Mutating an antibody Fv against a Photorhabdus Cro/Cl family transcriptional regulator

The target was a Cro/Cl family transcriptional regulator from Photorhabdus, possibly a single domain of it: MEFIMMINDMHPSLVKDKDMMNDMVLRSCKVISMKVMPDNVMQVMVTVLLLDGGSEEMLLKWNLMDNRGMAIYKILMEALCAKKDVKIGTVGKVGPLDRDYINYVELSM

The starting Fv, with VH and VL each numbered sequentially, was: VH: QVQLVQSGAEVKKPGASVKVSCETSGYSFTDSLISWVRQAPGHGLEWMGWIEASSGETNYAQKLQGRVTMTTDTSTSTAYMELRSLRSDDTAVYYCARSEFDGSLKPYWGQGTLVTVSS VL: DIQMTQSPSSVSASVGDRVTITCRASQGISKDLAWFQHKPGKAPKLLIYAASTLESGVPSRFSGSGSGTDFTLTISSLQPEDFATYYCQQTYSKQKTFGQGTRLEIK

Predicted complex (target, then binder):
């Protein structure tokens, strides 16, 4: 017996995210702040400094109730605390808030 | 150590094009952002745009949109800025700058390229 | 585009003086402001980014402050090598814009 409601709803999203990550361009940045929003479905707002000297508020594609969101959050928090650069991948600015969503992070020593 | 060496001075007629090169040395060219800034005689600094070396993504000053093209050649670690349909008010010193995170946000600058547009 | 207005247009000062230069944005830019020093015949030099963060190798006599629309560059004790033109640049929008510059001259 299949768990159709769980597998079907998540499976197409996972496949699309995988395909987008294969074509993703990574951006170098510094994490300068993080805010967990428990009353907003455990979303995280991340403020980064970009190479052009600007800052940008971004969200996680997956909130902290998803293992992928938690994994990205942990790496970003380590980078913030250690004051290390990260490379991030994003989905592009979408939705009514015109904010980008982080779906990939890479921390190199 | 990162060094940026720009191509030499140029004299152009109105309506022509100019392509300024910015050859960089050092590691991690593809992890960098190349910005272009110019200064006309008697005027302040003007931001022209940037190119992200890894993706080729560009962001041009609105005033120059349609006249400027920025490119990179990762095999030679060289950035290019081409300005078309030149006018006399394009006479300026053109600078390239390479930015990357290396302890801080420290850009490395080229020596500047004088472009003179005269009839 | 976000307009950046610097004050004053020029300053005449002596070595050892405290100098303050201001920069006003036409709209809020958070802390996304950089300060540059530019001397004739040389490339611009980044002094400060994110309004108040001193770039590596910049002397501590330089400081920056501000948020929103009003920003200040301060040189606490002017040195001979500080005579230059100073520019602010907003880095908040994708359309980066410089202020018109402040020329700091020896009295």
């Amino acid at each position: 017996m299949e768990f159709i409601m769980m597998i079907n709803d998540m499976h197409p999203s996972l496949v699309k995210d995988k395909d987008m990550m294969n074509d993703m361009v990574l951006r170098s940045c510094k994490v300068i702040s993080m805010k967990v929003m428990p009353d907003n479905v455990m979303q995280v707002m991340v403020t980064v400094l970009l190479l052009d000297g600007g800052s940008e508020e971004m969200l996680l594609k997956w909130n902290l109730m998803d293992n992928r969101g938690m994994a990205i959050y942990k790496i970003l928090m380590e980078a913030l605390c250690a004051k290390k650069d990260v490379k991030i991948g994003t989905v592009g600015k979408v939705g009514p808030l015109d904010r980008d969503y982080i779906n990939y992070v890479e921390l190199s020593m | 150590q990162v060094q940026l060496v720009q191509s030499g001075a140029e004299v152009k007629k109105p309506g022509a094009s100019v392509k300024v090169s910015c050859e960089t040395s050092g590691y991690s060219f593809t992890d960098s952002l190349i910005s272009w800034v110019r200064q006309a005689p008697g005027h302040g600094l003007e931001w022209m745009g940037w190119i992200e070396a890894s993706s080729g993504e560009t962001n041009y000053a609105q005033k120059l949109q349609g006249r400027v093209t920025m490119t990179t050649d990762t095999s030679t670690s060289t950035a290019y800025m081409e300005l078309r349909s030149l006018r006399s008010d394009d006479t300026a010193v053109y600078y390239c700058a390479r930015s990357e995170f290396d302890g801080s946000l420290k850009p490395y600058w080229g020596q500047g390229t004088l472009v003179t547009v005269s009839s | 585009d976000i307009q950046m207005t610097q004050s004053p247009s020029s300053v005449s000062a002596s070595v050892g003086d405290r100098v303050t230069i201001t920069c006003r944005a036409s709209q809020g830019i958070s802390k996304d402001l950089a300060w540059f020093q530019h001397k004739p015949g040389k490339a611009p030099k980044l002094l400060i980014y994110a309004a108040s963060t001193l770039e590596s190798g910049v002397p501590s006599r330089f400081s920056g402050s501000g948020s929103g629309t009003d920003f200040t560059l301060t040189i606490s004790s002017l040195q001979p090598e500080d005579f230059a033109t100073y520019y602010c640049q907003q880095t908040y929008s994708k359309q980066k814009t410089f202020g018109q510059g402040t020329r700091l001259e020896i009295k």

All structures and binding effects were predicted from computed models, and none was measured.

1. With VL Y92H, the binder's affinity was predicted to rise. Neither tyrosine nor histidine at this CDR-L3 position made a lasting contact with the target, so the contacts did not explain the gain. This design became the template, the best so far and the basis for further mutation.

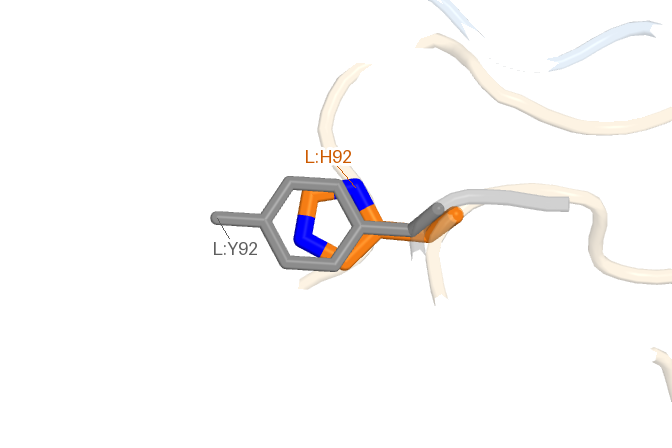
VL Y92H, with the old side chain gray and the new one orange; target residues, blue in close-ups, were too distant to draw here. Only one of the repeated predictions is pictured each time, with dashes for its possible hydrogen bonds; the description keeps to bonds found in a majority of the models.

2. The binder with VL K96R was a far weaker predicted hit than the template. In CDR-L3, VL Lys96 had rested against target Asp52 and formed a salt bridge with it, whereas the mutant could not be placed reliably. Arginine kept the charge, which suggested that its broad guanidinium group fitted poorly. Lysine stayed.

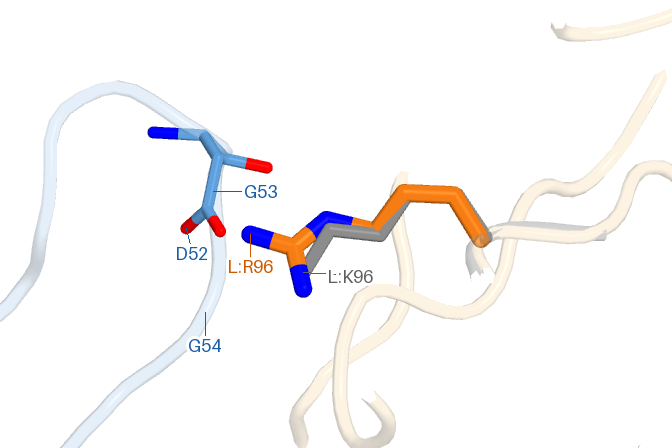
VL K96R laid onto the template pose, beside target Asp52, Gly53 and Gly54.

3. Once VH E100Y + VH G103A + VH S104T + VL Y49H were introduced, the design became a much weaker binder in the prediction. In CDR-H3, VH Glu100 had grazed target Leu51, VH Gly103 had made a backbone hydrogen bond to target Lys30, and VH Ser104 had lacked a regular partner. Framework VL Tyr49 had lain against target Leu49. No dependable pose emerged, and the set was dropped without any one mutation being implicated.

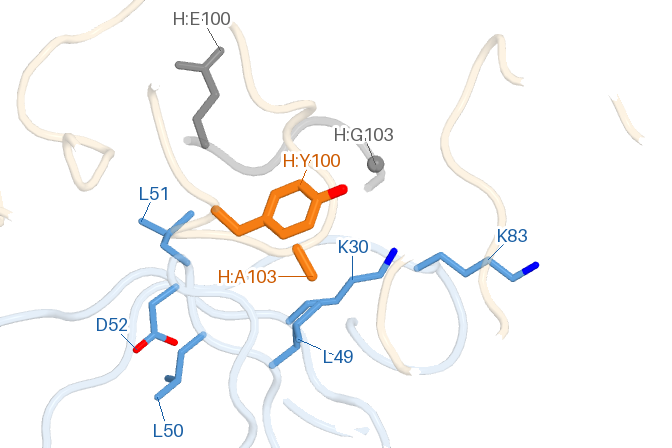
VH G103A + VH E100Y laid onto the template pose, near target Lys30, Leu49 to Asp52 and Lys83.

4. The mutant VH F101Y + VH G103A + VH L105W + VL T91S was predicted to be a much worse binder. In CDR-H3, VH Phe101 had nestled among target Ser28, Cys29, Lys30, Leu49, Leu50, Leu51 and Asp85, while VH Leu105 also met target Leu51. In CDR-L3, VL Thr91 had touched target Gly53 and hydrogen-bonded to its backbone. Added bulk in CDR-H3 may have crowded the target's leucines, but the mutant's placement was too uncertain to tell. It was discarded.

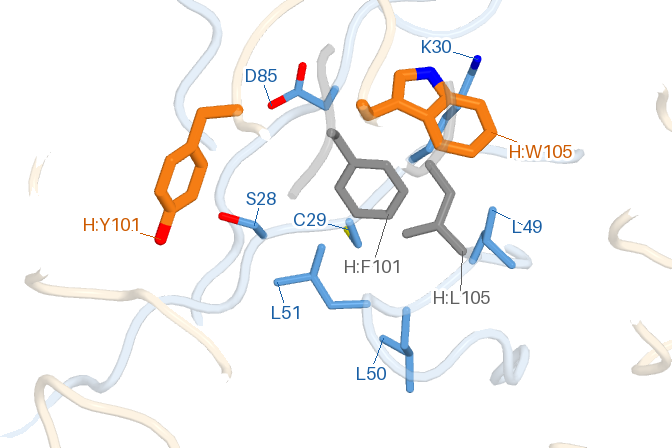
VH F101Y + VH L105W laid onto the template pose, with target Ser28 to Lys30, Leu49 to Leu51 and Asp85.

5. The binder was changed by VH L33F. What followed for predicted binding was severe impairment. In CDR-H1, VH Leu33 had sat against target Leu51 and Asp52, and with phenylalanine no convincing complex formed. Both side chains are hydrophobic, so the larger, rigid ring was probably a poor match in shape. Leucine was retained.

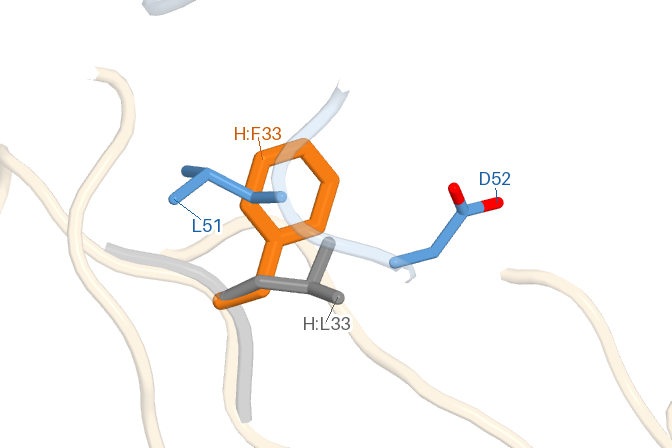
VH L33F laid onto the template pose, beside target Leu51 and Asp52.

6. When the binder carried VH S32H, its predicted affinity fell sharply. VH Ser32 in CDR-H1 had only brushed target Leu51, yet the mutant had no well-defined binding position. An imidazole ring may have needed more room than the loop allowed. The template was unchanged.

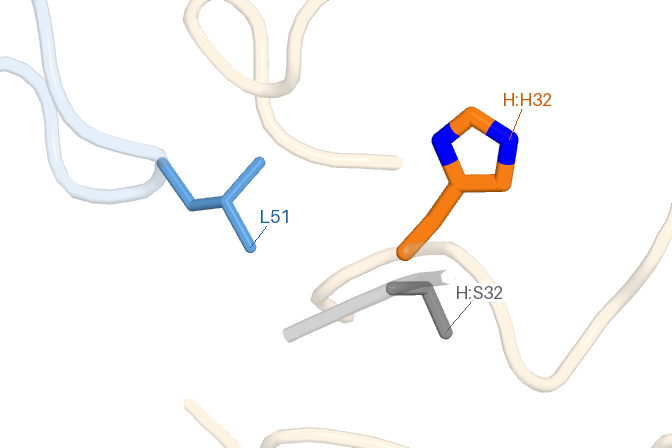
VH S32H near target Leu51.

7. The binder with VL D32L was a weaker predicted hit than the template. In CDR-L1, VL Asp32 had hydrogen-bonded to both the backbone and the side chain of target Ser55. Leucine instead leaned on target Gly54 and Ser55, and the pose shifted. Nonpolar contact apparently could not repay the lost hydrogen bonds, and aspartate stayed.

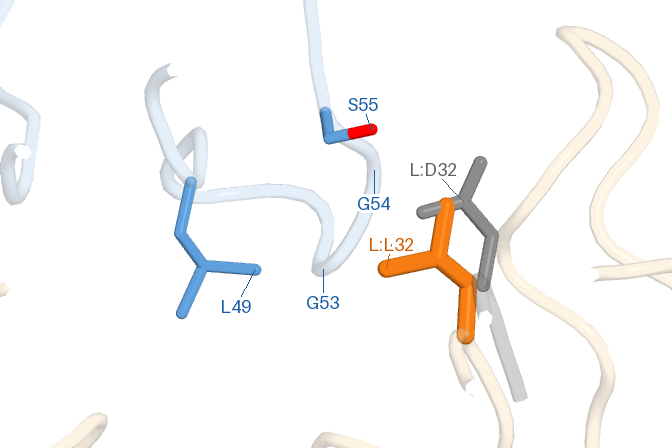
VL D32L with target Leu49, Gly53, Gly54 and Ser55.

8. Once VH F101N was introduced, the design was predicted to bind far more weakly. The ring of VH Phe101 had spanned target Ser28 to Lys30, Leu49 to Leu51 and Asp85, and without it the Fv found no reliable pose. A small polar amide presumably could not cover this partly hydrophobic patch. The mutation was dropped.

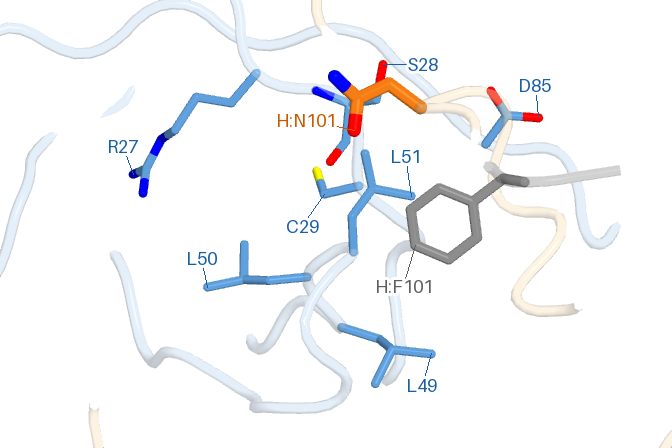
VH F101N laid onto the template pose, with target Arg27 to Cys29, Leu49 to Leu51 and Asp85.

9. The prediction marked VL S30K as a better binder. VL Ser30 in CDR-L1 had made no persistent contact, whereas lysine formed a salt bridge with target Glu57. The longer, positive side chain probably helped by reaching a carboxylate beyond the range of serine. This design, which also carried VL Y92H, became the template.

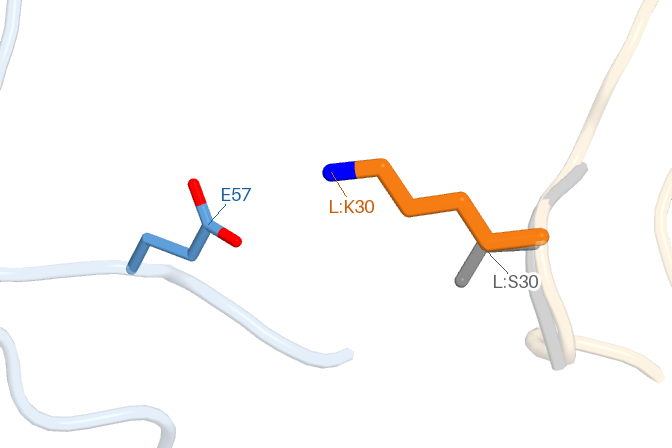
VL S30K beside target Glu57.

10. The binder was changed by VH S54K, and a large loss of predicted binding followed. In CDR-H2, VH Ser54 had lightly touched target Val25 and Leu26, while lysine held no stable contact. A charge may have been unwelcome near these nonpolar residues, though losing such faint contacts hardly explained the size of the effect. Serine remained.

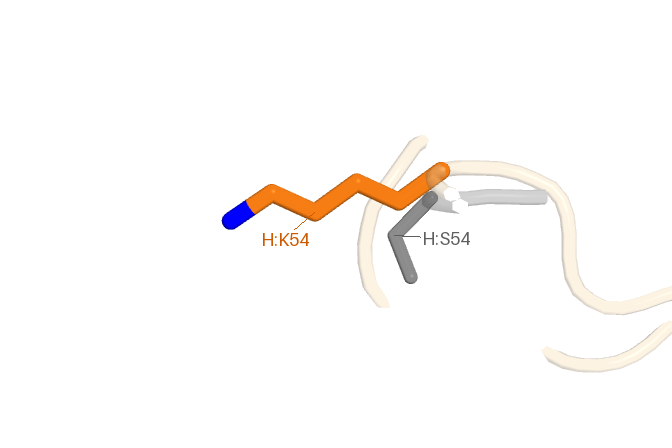
VH S54K, with the template laid onto the new pose and no target residue near enough to draw.

11. With VH D31S + VH L33G + VH S55K + VH F101L, affinity was expected to fall steeply. In CDR-H1, the set removed the carboxylate of VH Asp31, which had paired with target Lys87, and the VH Leu33 side chain. It also replaced VH Ser55 of CDR-H2, which had rested on target Val25, and the VH Phe101 ring. No trustworthy pose resulted, and the individual effects could not be separated. None was kept.

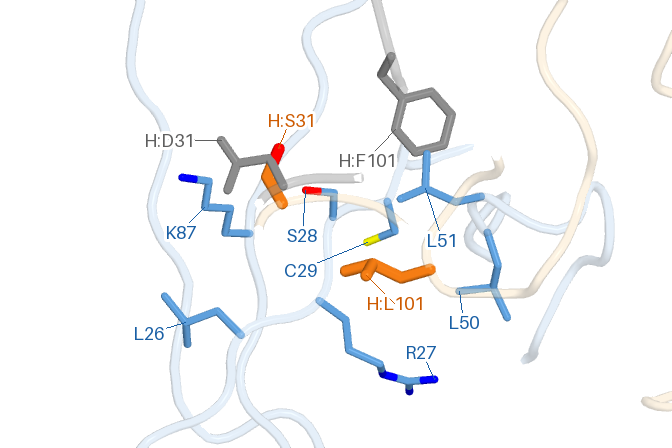
VH F101L + VH D31S laid onto the template pose, with target Leu26 to Cys29, Leu50, Leu51 and Lys87.

12. The binder with VL T53I was computed to be a far weaker hit than the template. VL Thr53 in CDR-L2 had lacked a consistent partner, and isoleucine gained hydrophobic packing against target Ile32. The contacts left the loss unexplained, and showed that an added contact need not improve a design. Threonine stayed.

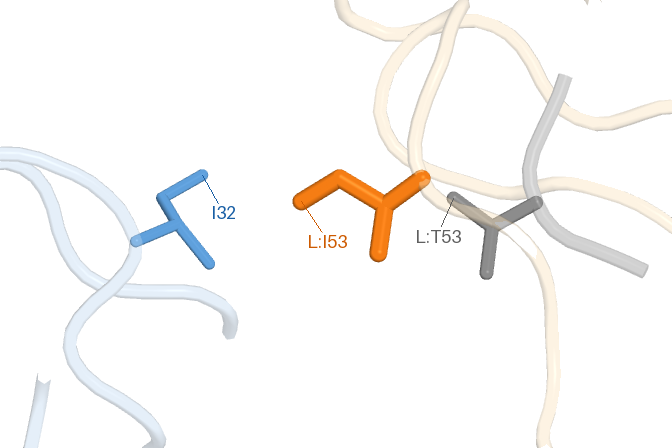
VL T53I beside target Ile32.

13. Once VH S28G + VH S55N + VH E57R + VH S104G were introduced, the design became a tighter predicted binder. VH position 28 in CDR-H1 still made no regular contact, and VH position 104 in CDR-H3 still skimmed target Lys30. In CDR-H2, VH Asn55 touched target Val25 more lightly than serine had, and VH Arg57 lay near target Arg27, normally a repulsive pairing. Elsewhere, VL Asp32 gained packing against target Gly54. These mixed changes gave no clear explanation, and no single mutation could be credited. All four entered the template.

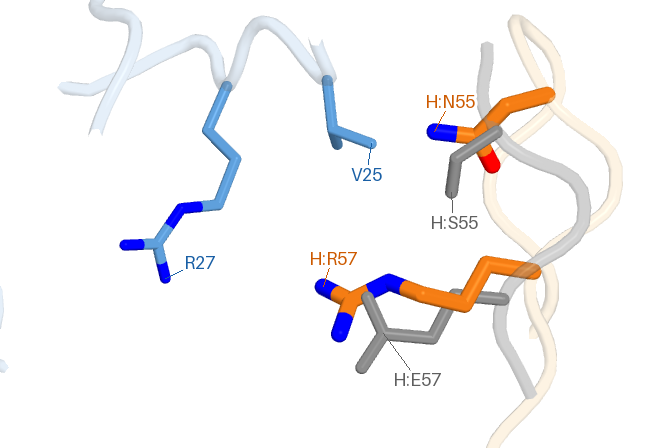
VH S55N + VH E57R with target Val25 and Arg27.

14. The mutant VH F101L + VH L105V + VL K30Y + VL K96H was modelled as a much worse binder. It shrank two CDR-H3 side chains that had met target Leu51, and replaced the VL lysines that had paired with target Glu57 and Asp52. Its position on the target was unresolved. Lost packing and lost charge could both have contributed, and the set was discarded.

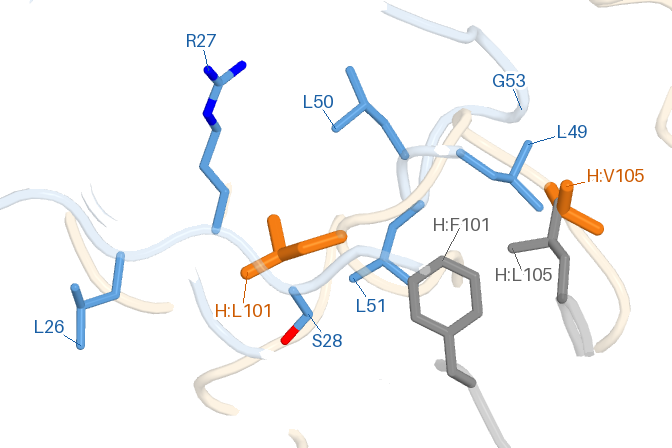
VH F101L + VH L105V laid onto the template pose, with target Leu26 to Ser28, Leu49 to Leu51 and Gly53.

15. The binder was changed by VH S99T, with essentially no net effect on predicted binding. Serine and threonine at this CDR-H3 position both made only glancing contact with target Leu51. The extra methyl group seemed to be tolerated without adding useful packing, and the template kept serine.

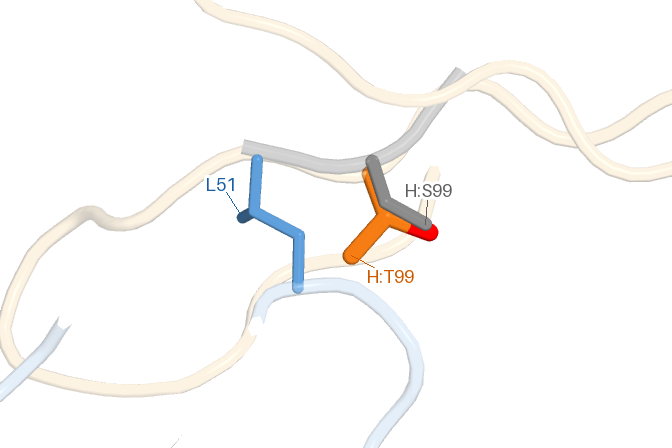
VH S99T near target Leu51.

16. When the binder carried VH L33I + VH F101Y + VL D32A + VL T91F, its predicted affinity dropped greatly. The VH mutations reshaped side chains that had lain against target Leu51, while the VL mutations removed polar groups from residues that had hydrogen-bonded to target Ser55 and Gly53. No credible pose was found, and either pair could have been responsible. The template stood.

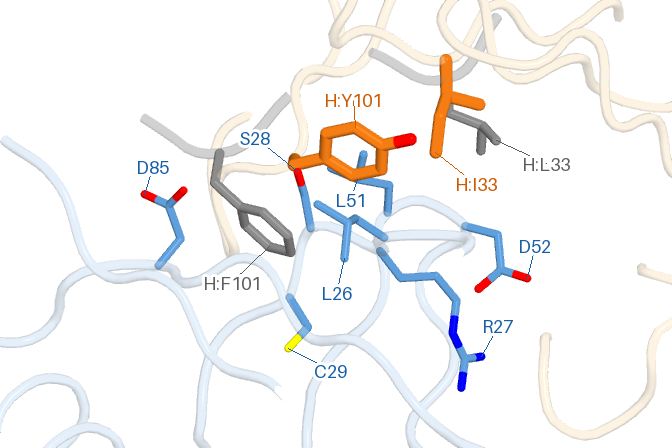
VH F101Y + VH L33I laid onto the template pose, with target Leu26 to Cys29, Leu51, Asp52 and Asp85.

17. The binder with VH G103E was a weaker predicted hit than the template. The backbone hydrogen bond to target Lys30 survived, but glutamate formed no salt bridge with that lysine, and VL Asp32 lost its packing against target Gly54. Glycine may have allowed a CDR-H3 conformation that a side chain strained, and it was retained.

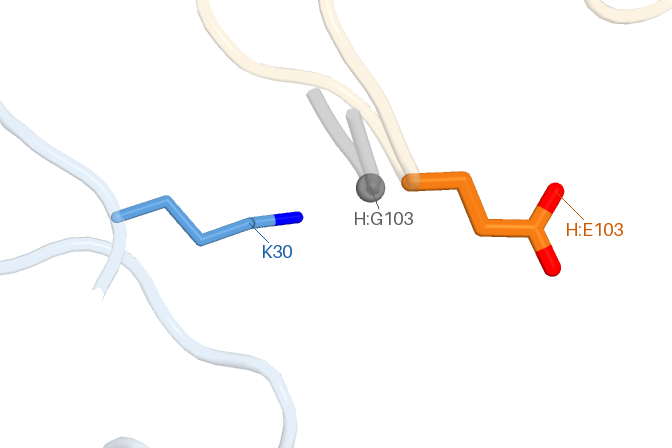
VH G103E beside target Lys30.

The best design was the template from round 13: VH: QVQLVQSGAEVKKPGASVKVSCETSGYGFTDSLISWVRQAPGHGLEWMGWIEASNGRTNYAQKLQGRVTMTTDTSTSTAYMELRSLRSDDTAVYYCARSEFDGGLKPYWGQGTLVTVSS VL: DIQMTQSPSSVSASVGDRVTITCRASQGIKKDLAWFQHKPGKAPKLLIYAASTLESGVPSRFSGSGSGTDFTLTISSLQPEDFATYYCQQTHSKQKTFGQGTRLEIK

It carried VH S28G + VH S55N + VH E57R + VH S104G + VL S30K + VL Y92H. It was predicted to bind far better than the starting Fv, and its interface was modelled with moderate confidence.

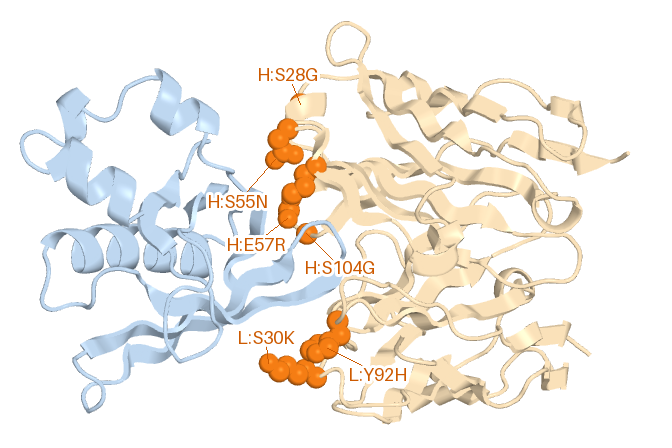
The final complex, with the target pale blue, the binder pale orange and side chains that differ from the start as orange spheres.

The predictions favored a closely fitted hydrophobic core around target Leu49 to Leu51: phenylalanine at VH 101 and leucine at VH 33, accompanied by VH Leu105 and VL Tyr49. Around it they favored complementary charges, with VL Lys96 at target Asp52 and VL Lys30 at target Glu57, and a hydrogen-bonding VL Asp32 at target Ser55. Flexible VH Gly103 was preferred beside target Lys30. VH Asp31, VH Trp50 and VL Thr91 engaged target Lys87, Asp52 and Gly53 respectively, although, like VH Leu105 and VL Tyr49, they were never tested alone.

The predictions disfavored a small polar residue at VH 101, bulky replacements at VH 32 and 33, arginine at VL 96, leucine at VL 32, isoleucine at VL 53, lysine at VH 54 and glutamate at VH 103. Overall, they favored leaving the core and its polar anchors intact and making changes at the margins of the interface.